User: The target is cytochrome c from Tautonia, possibly one domain of it, and the binder is a 67-residue minibinder. How does the starting design sit?
Target sequence: MRRSIPAATLATLALAMPLAARPRSGDDPPPIKQIMETLNKGPDSLTAAIGRNLDKSDPDWVALGEQCREYEANVEQLGRNVPPRGEPASWSRLTTAYLGNARALSAAVKAQDRQAALAAHGKIEQACARCHVNHKP
Starting binder sequence: SRLERLLKKLEENEDLMDNFYSFAYKYFKRTGKKEKFKNAVEEYDNEKEFLEFFYEELEPHIDEFLQ

Here is the predicted structure of the unmutated complex.
Amino acid sequence: MRRSIPAATLATLALAMPLAARPRSGDDPPPIKQIMETLNKGPDSLTAAIGRNLDKSDPDWVALGEQCREYEANVEQLGRNVPPRGEPASWSRLTTAYLGNARALSAAVKAQDRQAALAAHGKIEQACARCHVNHKP
Amino acid sequence: SRLERLLKKLEENEDLMDNFYSFAYKYFKRTGKKEKFKNAVEEYDNEKEFLEFFYEELEPHIDEFLQ
């Protein structure tokens, strides 16, 4: 009568996701490496895309707004990570300042103020080295 | 030494240190040496050693920074 199999097959699909393989909680920030790749690595990074858009004689302010929102969100998540090395107070100060610069960029873009946006974007680029020297493995 | 006095001033003032990093970045970008700066950032994991690496090249321009 009961061949023991079809319901086990459906449960096999559920078994493809055991608790031991479960992804991290949604409350954990993404890993620092993933965040930095999205923000700053290569020509497809948000920093590069924002910079190219701001360099246009007529910036695409709608696209900039979306890029800056994503940028700011990723910078906020960066600060939620534990630094891989260095002093926690330094990490807290530097990531807080980075978020402040990202928010200044977002505000400038919302105001369509190209000069303020260029200044904030430049400040972001100028600040990378200190965080990397002190905290990047 | 003059370098040691500069480093002490920078270490005592977080904003001054941030401004010095900004000054160095702008200098190496302006002089076409962005790659040298980027490579040093990746090579050094000690702030004093990083600043010492660039000091000789930056030293003639330090007065511009201090103004």

Expert: Binder helix 2 does much of the work. Its E14 and D18 form salt bridges with the target's R93 and R130, M17 and Y21 lie against R130, and S22, Y25 and K26 meet Q126. Helix 3 sets F37 and V41 against A129, with V41 also reaching H132. In the loop after it, D45's backbone hydrogen-bonds to R85. In helix 4, E47 pairs with R130 and hydrogen-bonds to N134, while F50 covers V133. These structures, and every effect on binding discussed here, come from a prediction model's scoring of the interface; none is measured.

User: Start with helix 1. Give a verdict on L7→I: tighter, looser, or same binding?

Expert: Looser, by prediction. Neither L7 nor I7 has a steady contact with the target, and the side chains are similar in size and greasiness. The one recorded change is elsewhere: binder K26 no longer rests on the target's Q126. That hardly explains the result, so the cause stays open. The starting design remains the reference.

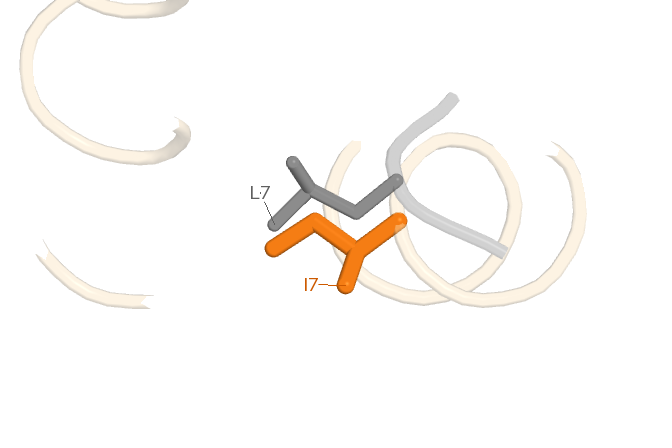
The L7→I replacement, with the old side chain in gray and the new one in orange; target residues would be blue, but none is close enough to be drawn. Throughout, dashed lines are the polar contacts of just the one model drawn; the text counts only contacts that most of the models share.

User: In a hypothetical where the reference acquires Y25→H, in helix 2, which direction would binding move?

Expert: Probably nowhere; the prediction stays flat. Y25 lies against the target's E125 and Q126, and H25 keeps both contacts. A plausible reason is that histidine is also a flat, aromatic side chain with some polarity, so it can stand in for tyrosine here. The reference is unchanged.

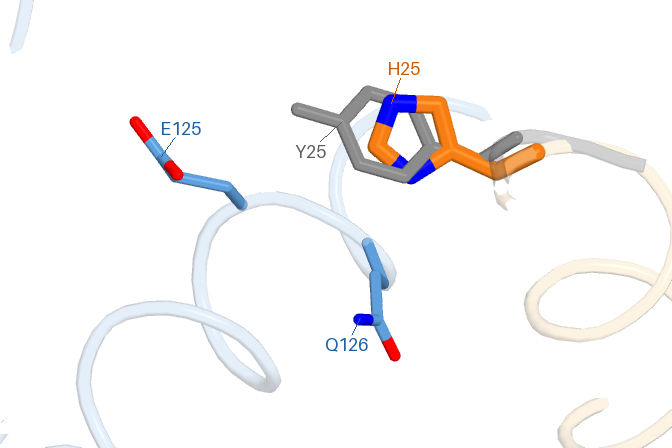
The Y25→H replacement beside target residues E125 and Q126.

User: How does the D45→K mutant, changed in the loop before helix 4, stack up against the reference on binding?

Expert: Ahead of it, in the model's estimate. The backbone hydrogen bond from position 45 to the target's R85 survives the replacement. What is new is the lysine side chain lying against R85, even though the two carry like charges. On charge alone aspartate looks the better partner, so the gain probably owes more to lysine's longer chain. D45→K is carried forward into the reference.

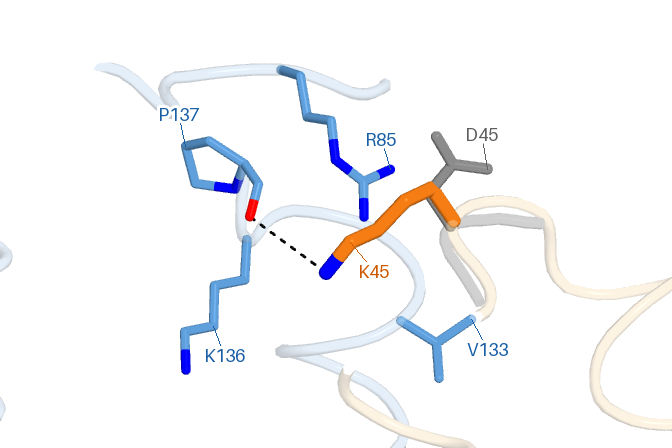
The D45→K replacement near target residues R85, V133, K136 and P137.

User: Now E42 in helix 3. Might the E42→S mutant be expected to bind the target more poorly?

Expert: No; predicted binding is about the same. E42 forms a salt bridge with the target's K136, and the short, uncharged S42 has no steady contact at all. Losing an ionic pair at so little cost suggests that this one adds little to the modelled interface. The reference keeps E42.

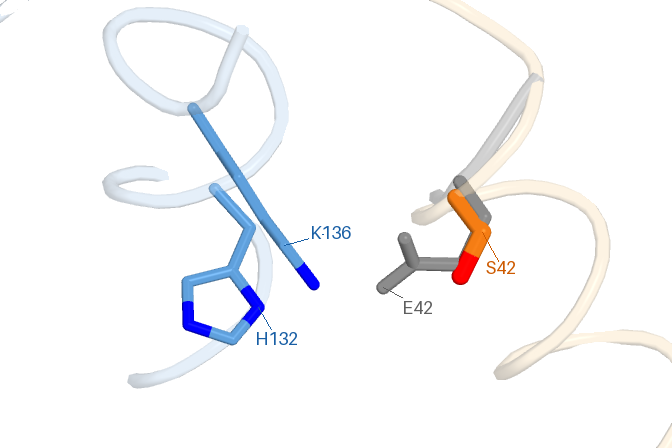
The E42→S replacement near target residues H132 and K136.

User: Give a verdict on Y44→L, next to K45 in the loop: tighter, looser, or same binding?

Expert: Tighter, by prediction. Y44 only grazes the target's V133, and L44 makes similarly light contact with V133 and R85. Around it, binder Y21 gains contact with V133 while V41 loses H132. Leucine may simply suit the greasy valine, though contacts this light explain the gain only in part. Y44→L joins D45→K in the reference.

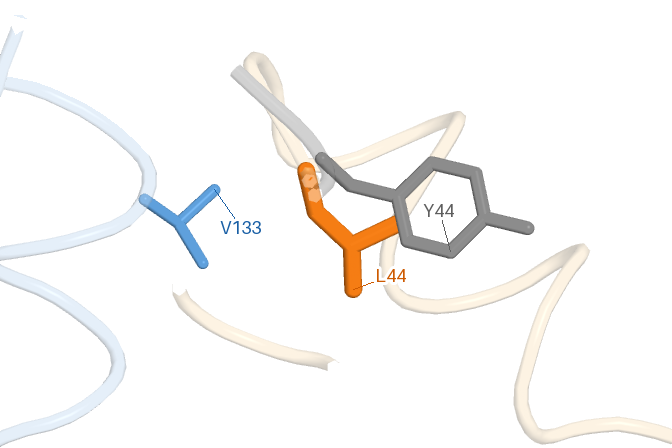
The Y44→L replacement near target residue V133.

User: In a hypothetical where the reference acquires S22→L, in helix 2, which direction would binding move?

Expert: Downward, most likely, and by a large margin. S22 rests against the target's Q126, and L22 still does. Elsewhere, V41 gains V133 and Y25 loses E125. The likely problem is a bulky, greasy side chain set against a polar glutamine where a small one sat before. The reference keeps S22.

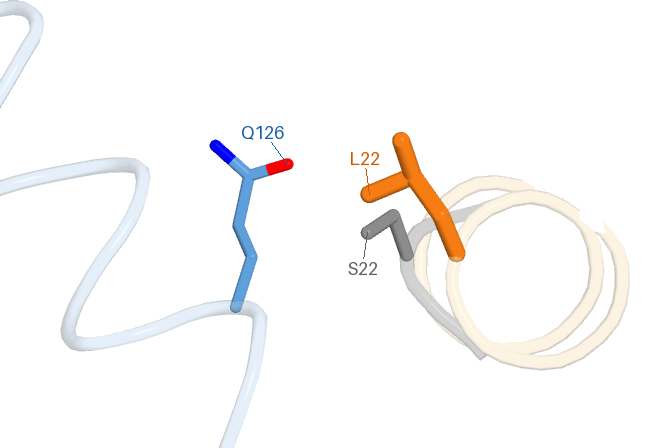
The S22→L replacement beside target residue Q126.

User: How does the K45→F mutant stack up against the reference on binding?

Expert: Far behind it, as modelled. In the reference, K45 lies along the target's R85, its backbone hydrogen-bonds to R85, and its side chain hydrogen-bonds to the backbone of P137. With F45 the model cannot settle on a trustworthy placement, so no new contacts can be read. A greasy ring may be a poor fit for an edge lined with charged R85 and K136. K45 stays in the reference.

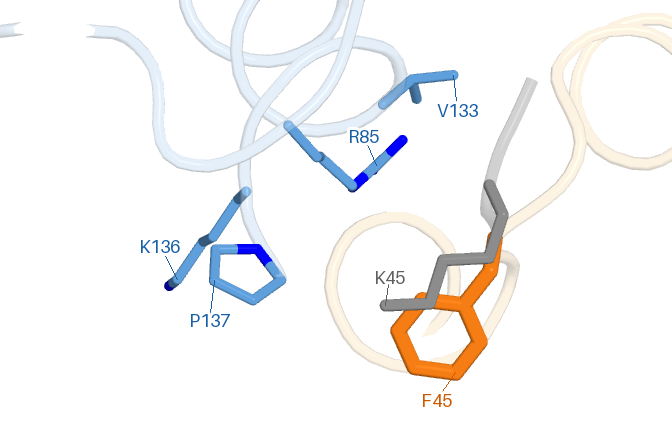
The K45→F replacement, laid onto the earlier pose, near target residues R85, V133, K136 and P137.

User: Back to position 22. Might the S22→G mutant be expected to bind the target more poorly?

Expert: No; binding should be similar, according to the prediction. G22 has no side chain and only brushes the target's Q126. Binder K26 also loses its contact with Q126, and K45 loses its hydrogen bond to the P137 backbone. Because binding holds level anyway, none of these contacts looks decisive alone. A small residue seems to be enough here, and the reference keeps serine.

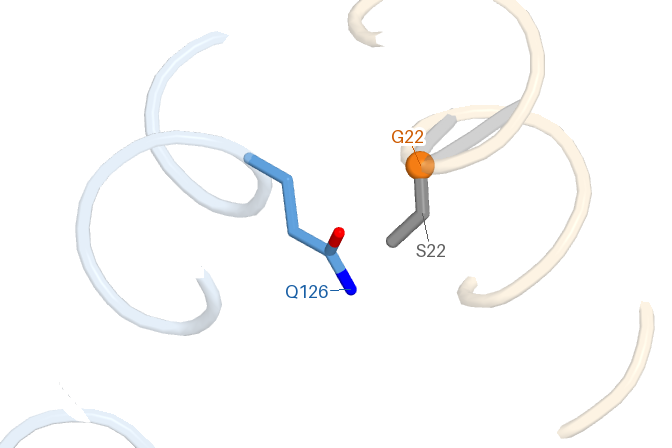
The S22→G replacement beside target residue Q126.

User: Y25→H was tried on the starting design. Give a verdict on it in the current reference: tighter, looser, or same binding?

Expert: Same, by prediction, but by a different route. The whole pose shifts, and H25 now just touches the target's A129 instead of resting on E125 and Q126. E14 and D18 lose some of their contacts with R93 and R130, while D15 gains a salt bridge with K123 and Y21 a hydrogen bond to N134. The losses and gains may roughly cancel. Y25 stays in the reference.

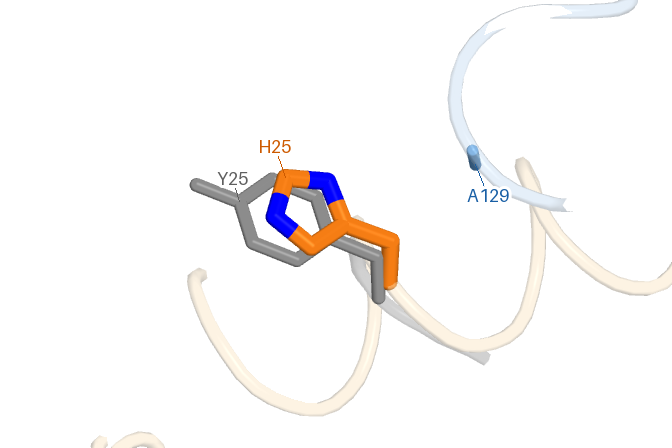
The Y25→H replacement, with the old binder laid onto the new pose, near target residue A129.

User: In a hypothetical where the reference acquires E14→H/Y25→T/E47→F, which direction would binding move?

Expert: Downward, most likely, and a long way. In the reference, E14 pairs with the target's R93 and R130, Y25 covers E125 and Q126, and E47 pairs with R130 and hydrogen-bonds to N134. The mutant has no pose the model trusts. Removing two acids that face arginines is a plausible cause, but the replacements come together and the blame can't be divided. The reference stands.

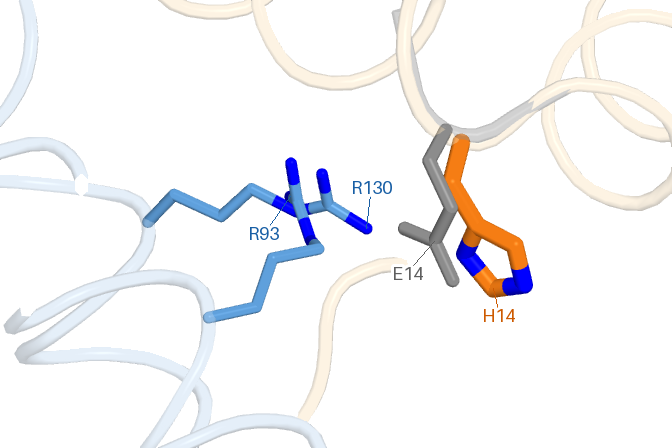
The E14→H replacement, laid onto the earlier pose, near target residues R93 and R130.

User: How does the Y21→H/S22→G/Y25→A mutant, changed only in helix 2, stack up against the reference on binding?

Expert: Far behind it, the model predicts, again without a dependable pose. Y21 lies across the target's A129, R130 and V133, and Y25 across E125 and Q126. S22→G is level when made alone, so suspicion falls on the tyrosine replacements, which both shrink an aromatic side chain. Which one matters more is not shown. The reference is unchanged.

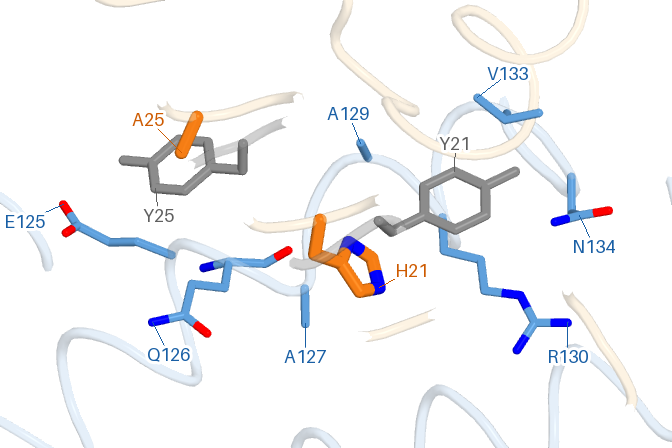
The Y21→H and Y25→A replacements, laid onto the earlier pose, near target residues E125, Q126, A127, A129, R130, V133 and N134.

User: Might the Y21→L/Y25→F/E47→G mutant be expected to bind the target more poorly?

Expert: Yes, far poorer binding is expected, and no reliable pose emerges. Y25→F keeps an aromatic ring, whereas Y21→L gives one up and E47→G removes the acid that pairs with the target's R130. Those two look the likelier culprits, but this mutant cannot separate them. The reference stays as it is.

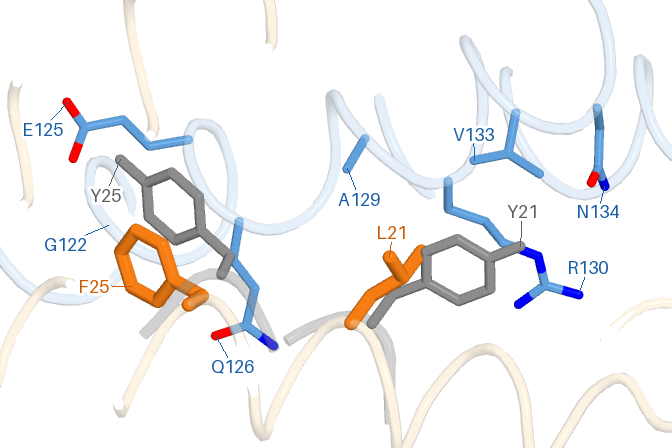
The Y21→L and Y25→F replacements near target residues G122, E125, Q126, A129, R130, V133 and N134.

User: Give a verdict on R5→E/E12→A/K26→D, with two changes in helix 1 and one in helix 2: tighter, looser, or same binding?

Expert: Tighter, by prediction. Positions 5 and 12 have no steady target contact before or after. At position 26, lysine only rests on the target's Q126, while D26 rests there and hydrogen-bonds to it as well. Y21 gives up V133. The new hydrogen bond may help, but the three replacements arrive together, so K26→D can't claim the gain. All three are carried forward into the reference.

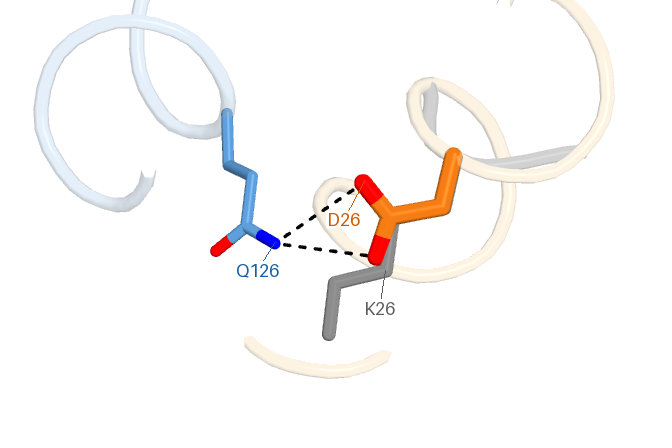
The K26→D replacement beside target residue Q126.

User: In a hypothetical where the reference acquires E42→D, which direction would binding move?

Expert: Probably nowhere; predicted binding stays flat. E42 now hydrogen-bonds to the target's H132 as well as pairing with K136. D42, with the same charge on a shorter side chain, keeps only the salt bridge. As with E42→S, contacts lost here seem to cost little. The reference keeps E42.

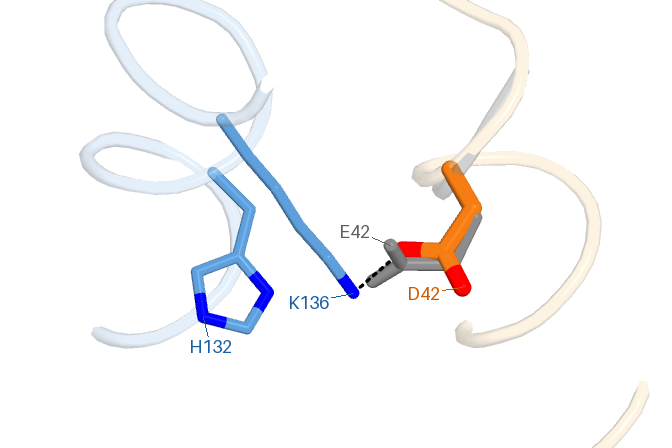
The E42→D replacement near target residues H132 and K136.

User: How does the E14→I/F37→P/L44→R mutant, spread over helix 2, helix 3 and the loop, stack up against the reference on binding?

Expert: Far behind it, by the model's reckoning, with no pose to rely on. E14→I removes the acid facing the target's R93 and R130, F37→P takes an aromatic ring off A129 and puts proline in a helix, and L44→R brings a positive charge near R85. Each could plausibly hurt, and nothing here ranks them. The reference holds.

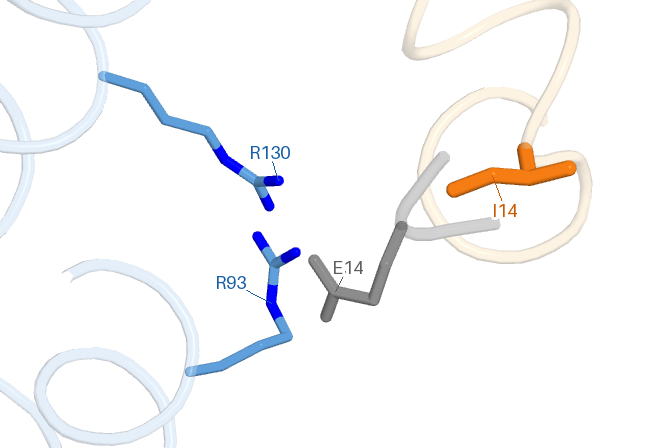
The E14→I replacement, laid onto the earlier pose, near target residues R93 and R130.

User: Might the mutant with Y21→L alone be expected to bind the target more poorly?

Expert: Yes, much poorer binding is expected. Y21 lies against the target's A129 and R130, and with L21 the model loses confidence in any pose. This time nothing else changes, so the predicted loss belongs to this position. Leucine is greasy but smaller and not aromatic, which suggests that the tyrosine ring matters. Y21 stays in the reference.

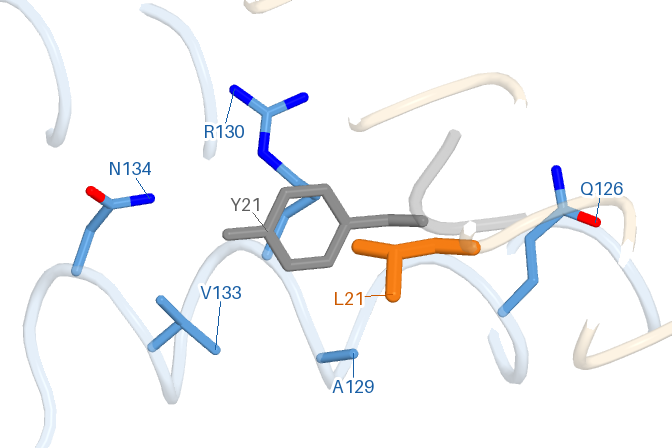
The Y21→L replacement near target residues Q126, A129, R130, V133 and N134.

User: Give a verdict on S22→G/D26→T/K45→W: tighter, looser, or same binding?

Expert: Looser, by prediction. G22 and T26 merely brush the target's Q126, so the hydrogen bonds from S22 and D26 are gone. W45 lies against R85 and P137 but loses lysine's hydrogen bond to the P137 backbone. Weaker polar contact with Q126 may contribute, though the shares can't be separated. The reference is unchanged.

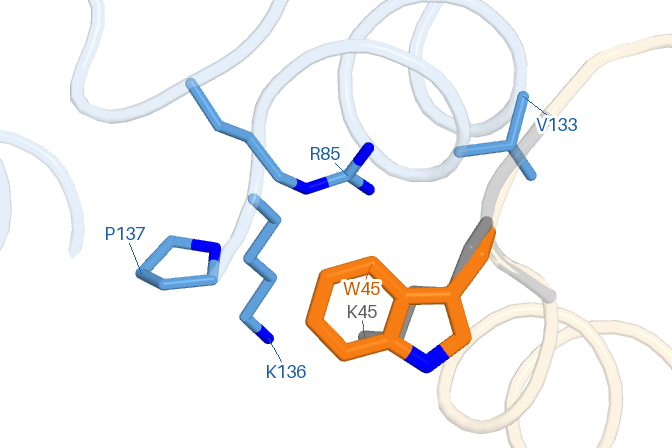
The K45→W replacement near target residues R85, V133, K136 and P137.

User: In a hypothetical where the reference acquires S22→H/Y25→Q/K45→E, which direction would binding move?

Expert: Downward, most likely. H22 still rests on the target's Q126 but loses the hydrogen bond, Q25 makes only light contact, and D26 lets go of Q126 altogether. E45 keeps the backbone hydrogen bond to R85, yet its opposite charge brings no recorded salt bridge. The weakened grip on Q126 is a plausible reason, shared among the replacements. The reference stays put.

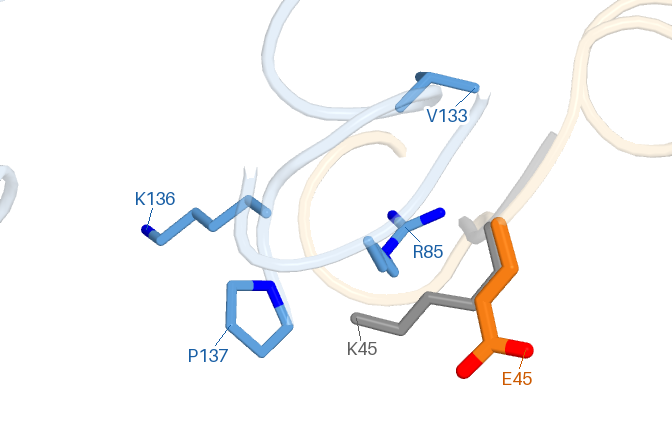
The K45→E replacement near target residues R85, V133, K136 and P137.

User: How does the Y21→R mutant stack up against the reference on binding?

Expert: Far behind it, as predicted, and without a credible pose. Tyrosine's ring is replaced by a positively charged chain beside the target's own R130, so both the lost aromatic surface and charge repulsion may count. The reference keeps Y21.

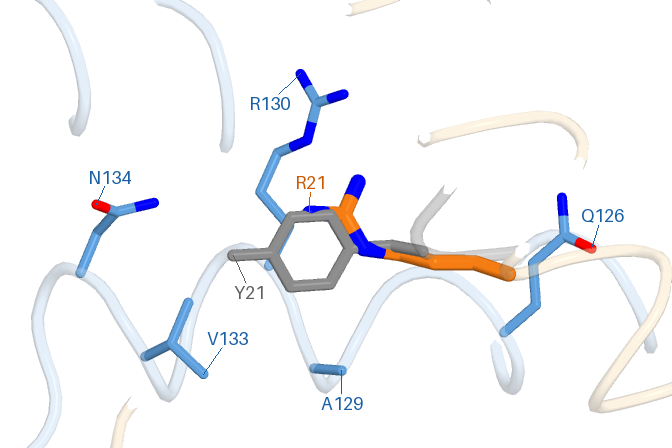
The Y21→R replacement near target residues Q126, A129, R130, V133 and N134.

User: Which design stands best overall?

Expert: The reference carrying R5→E/E12→A/K26→D/Y44→L/D45→K. Its predicted binding is far better than the starting design's, and its modelled interface is confident. Whether it binds in reality is unknown.
Final binder sequence: SRLEELLKKLEANEDLMDNFYSFAYDYFKRTGKKEKFKNAVEELKNEKEFLEFFYEELEPHIDEFLQ

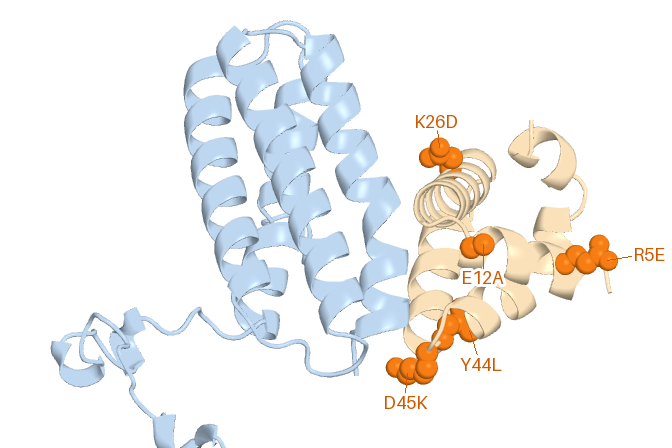
The whole final complex, with the target in pale blue, the binder in pale orange, and the side chains changed from the start (R5→E, E12→A, K26→D, Y44→L and D45→K) as orange spheres.

User: So what does this target want from a binder?

Expert: Above all, the predictions favor a tyrosine at binder position 21, against the target's A129 and R130; leucine and arginine each cost a great deal there on their own. Position 22, facing Q126, favors something small: serine and glycine are level, while leucine is much worse. Position 25 accepts tyrosine or histidine, and other choices were seen only in combinations.

At position 45, beside R85, lysine is favored over aspartate and strongly over phenylalanine. Tryptophan and glutamate appear only in mutants that do worse as a whole. Leucine is favored over tyrosine at position 44. Aspartate at 26 is promising for its hydrogen bond to Q126, but its benefit is not isolated.

Acids at 14, 18 and 47 suit the arginines R93 and R130, and greasy side chains at 37, 41 and 50 suit A129 and V133. That advice rests on the contacts and general chemistry, since 14, 47 and 37 changed only alongside other positions and 18, 41 and 50 never did. Position 42 is forgiving, even without its salt bridge to K136.

What to avoid, then, is losing the ring at 21, putting greasy bulk at 22 or a phenylalanine at 45, and judging by charge alone: lysine does well beside R85. Nor is a residue free to change just because it touches nothing, as L7→I shows.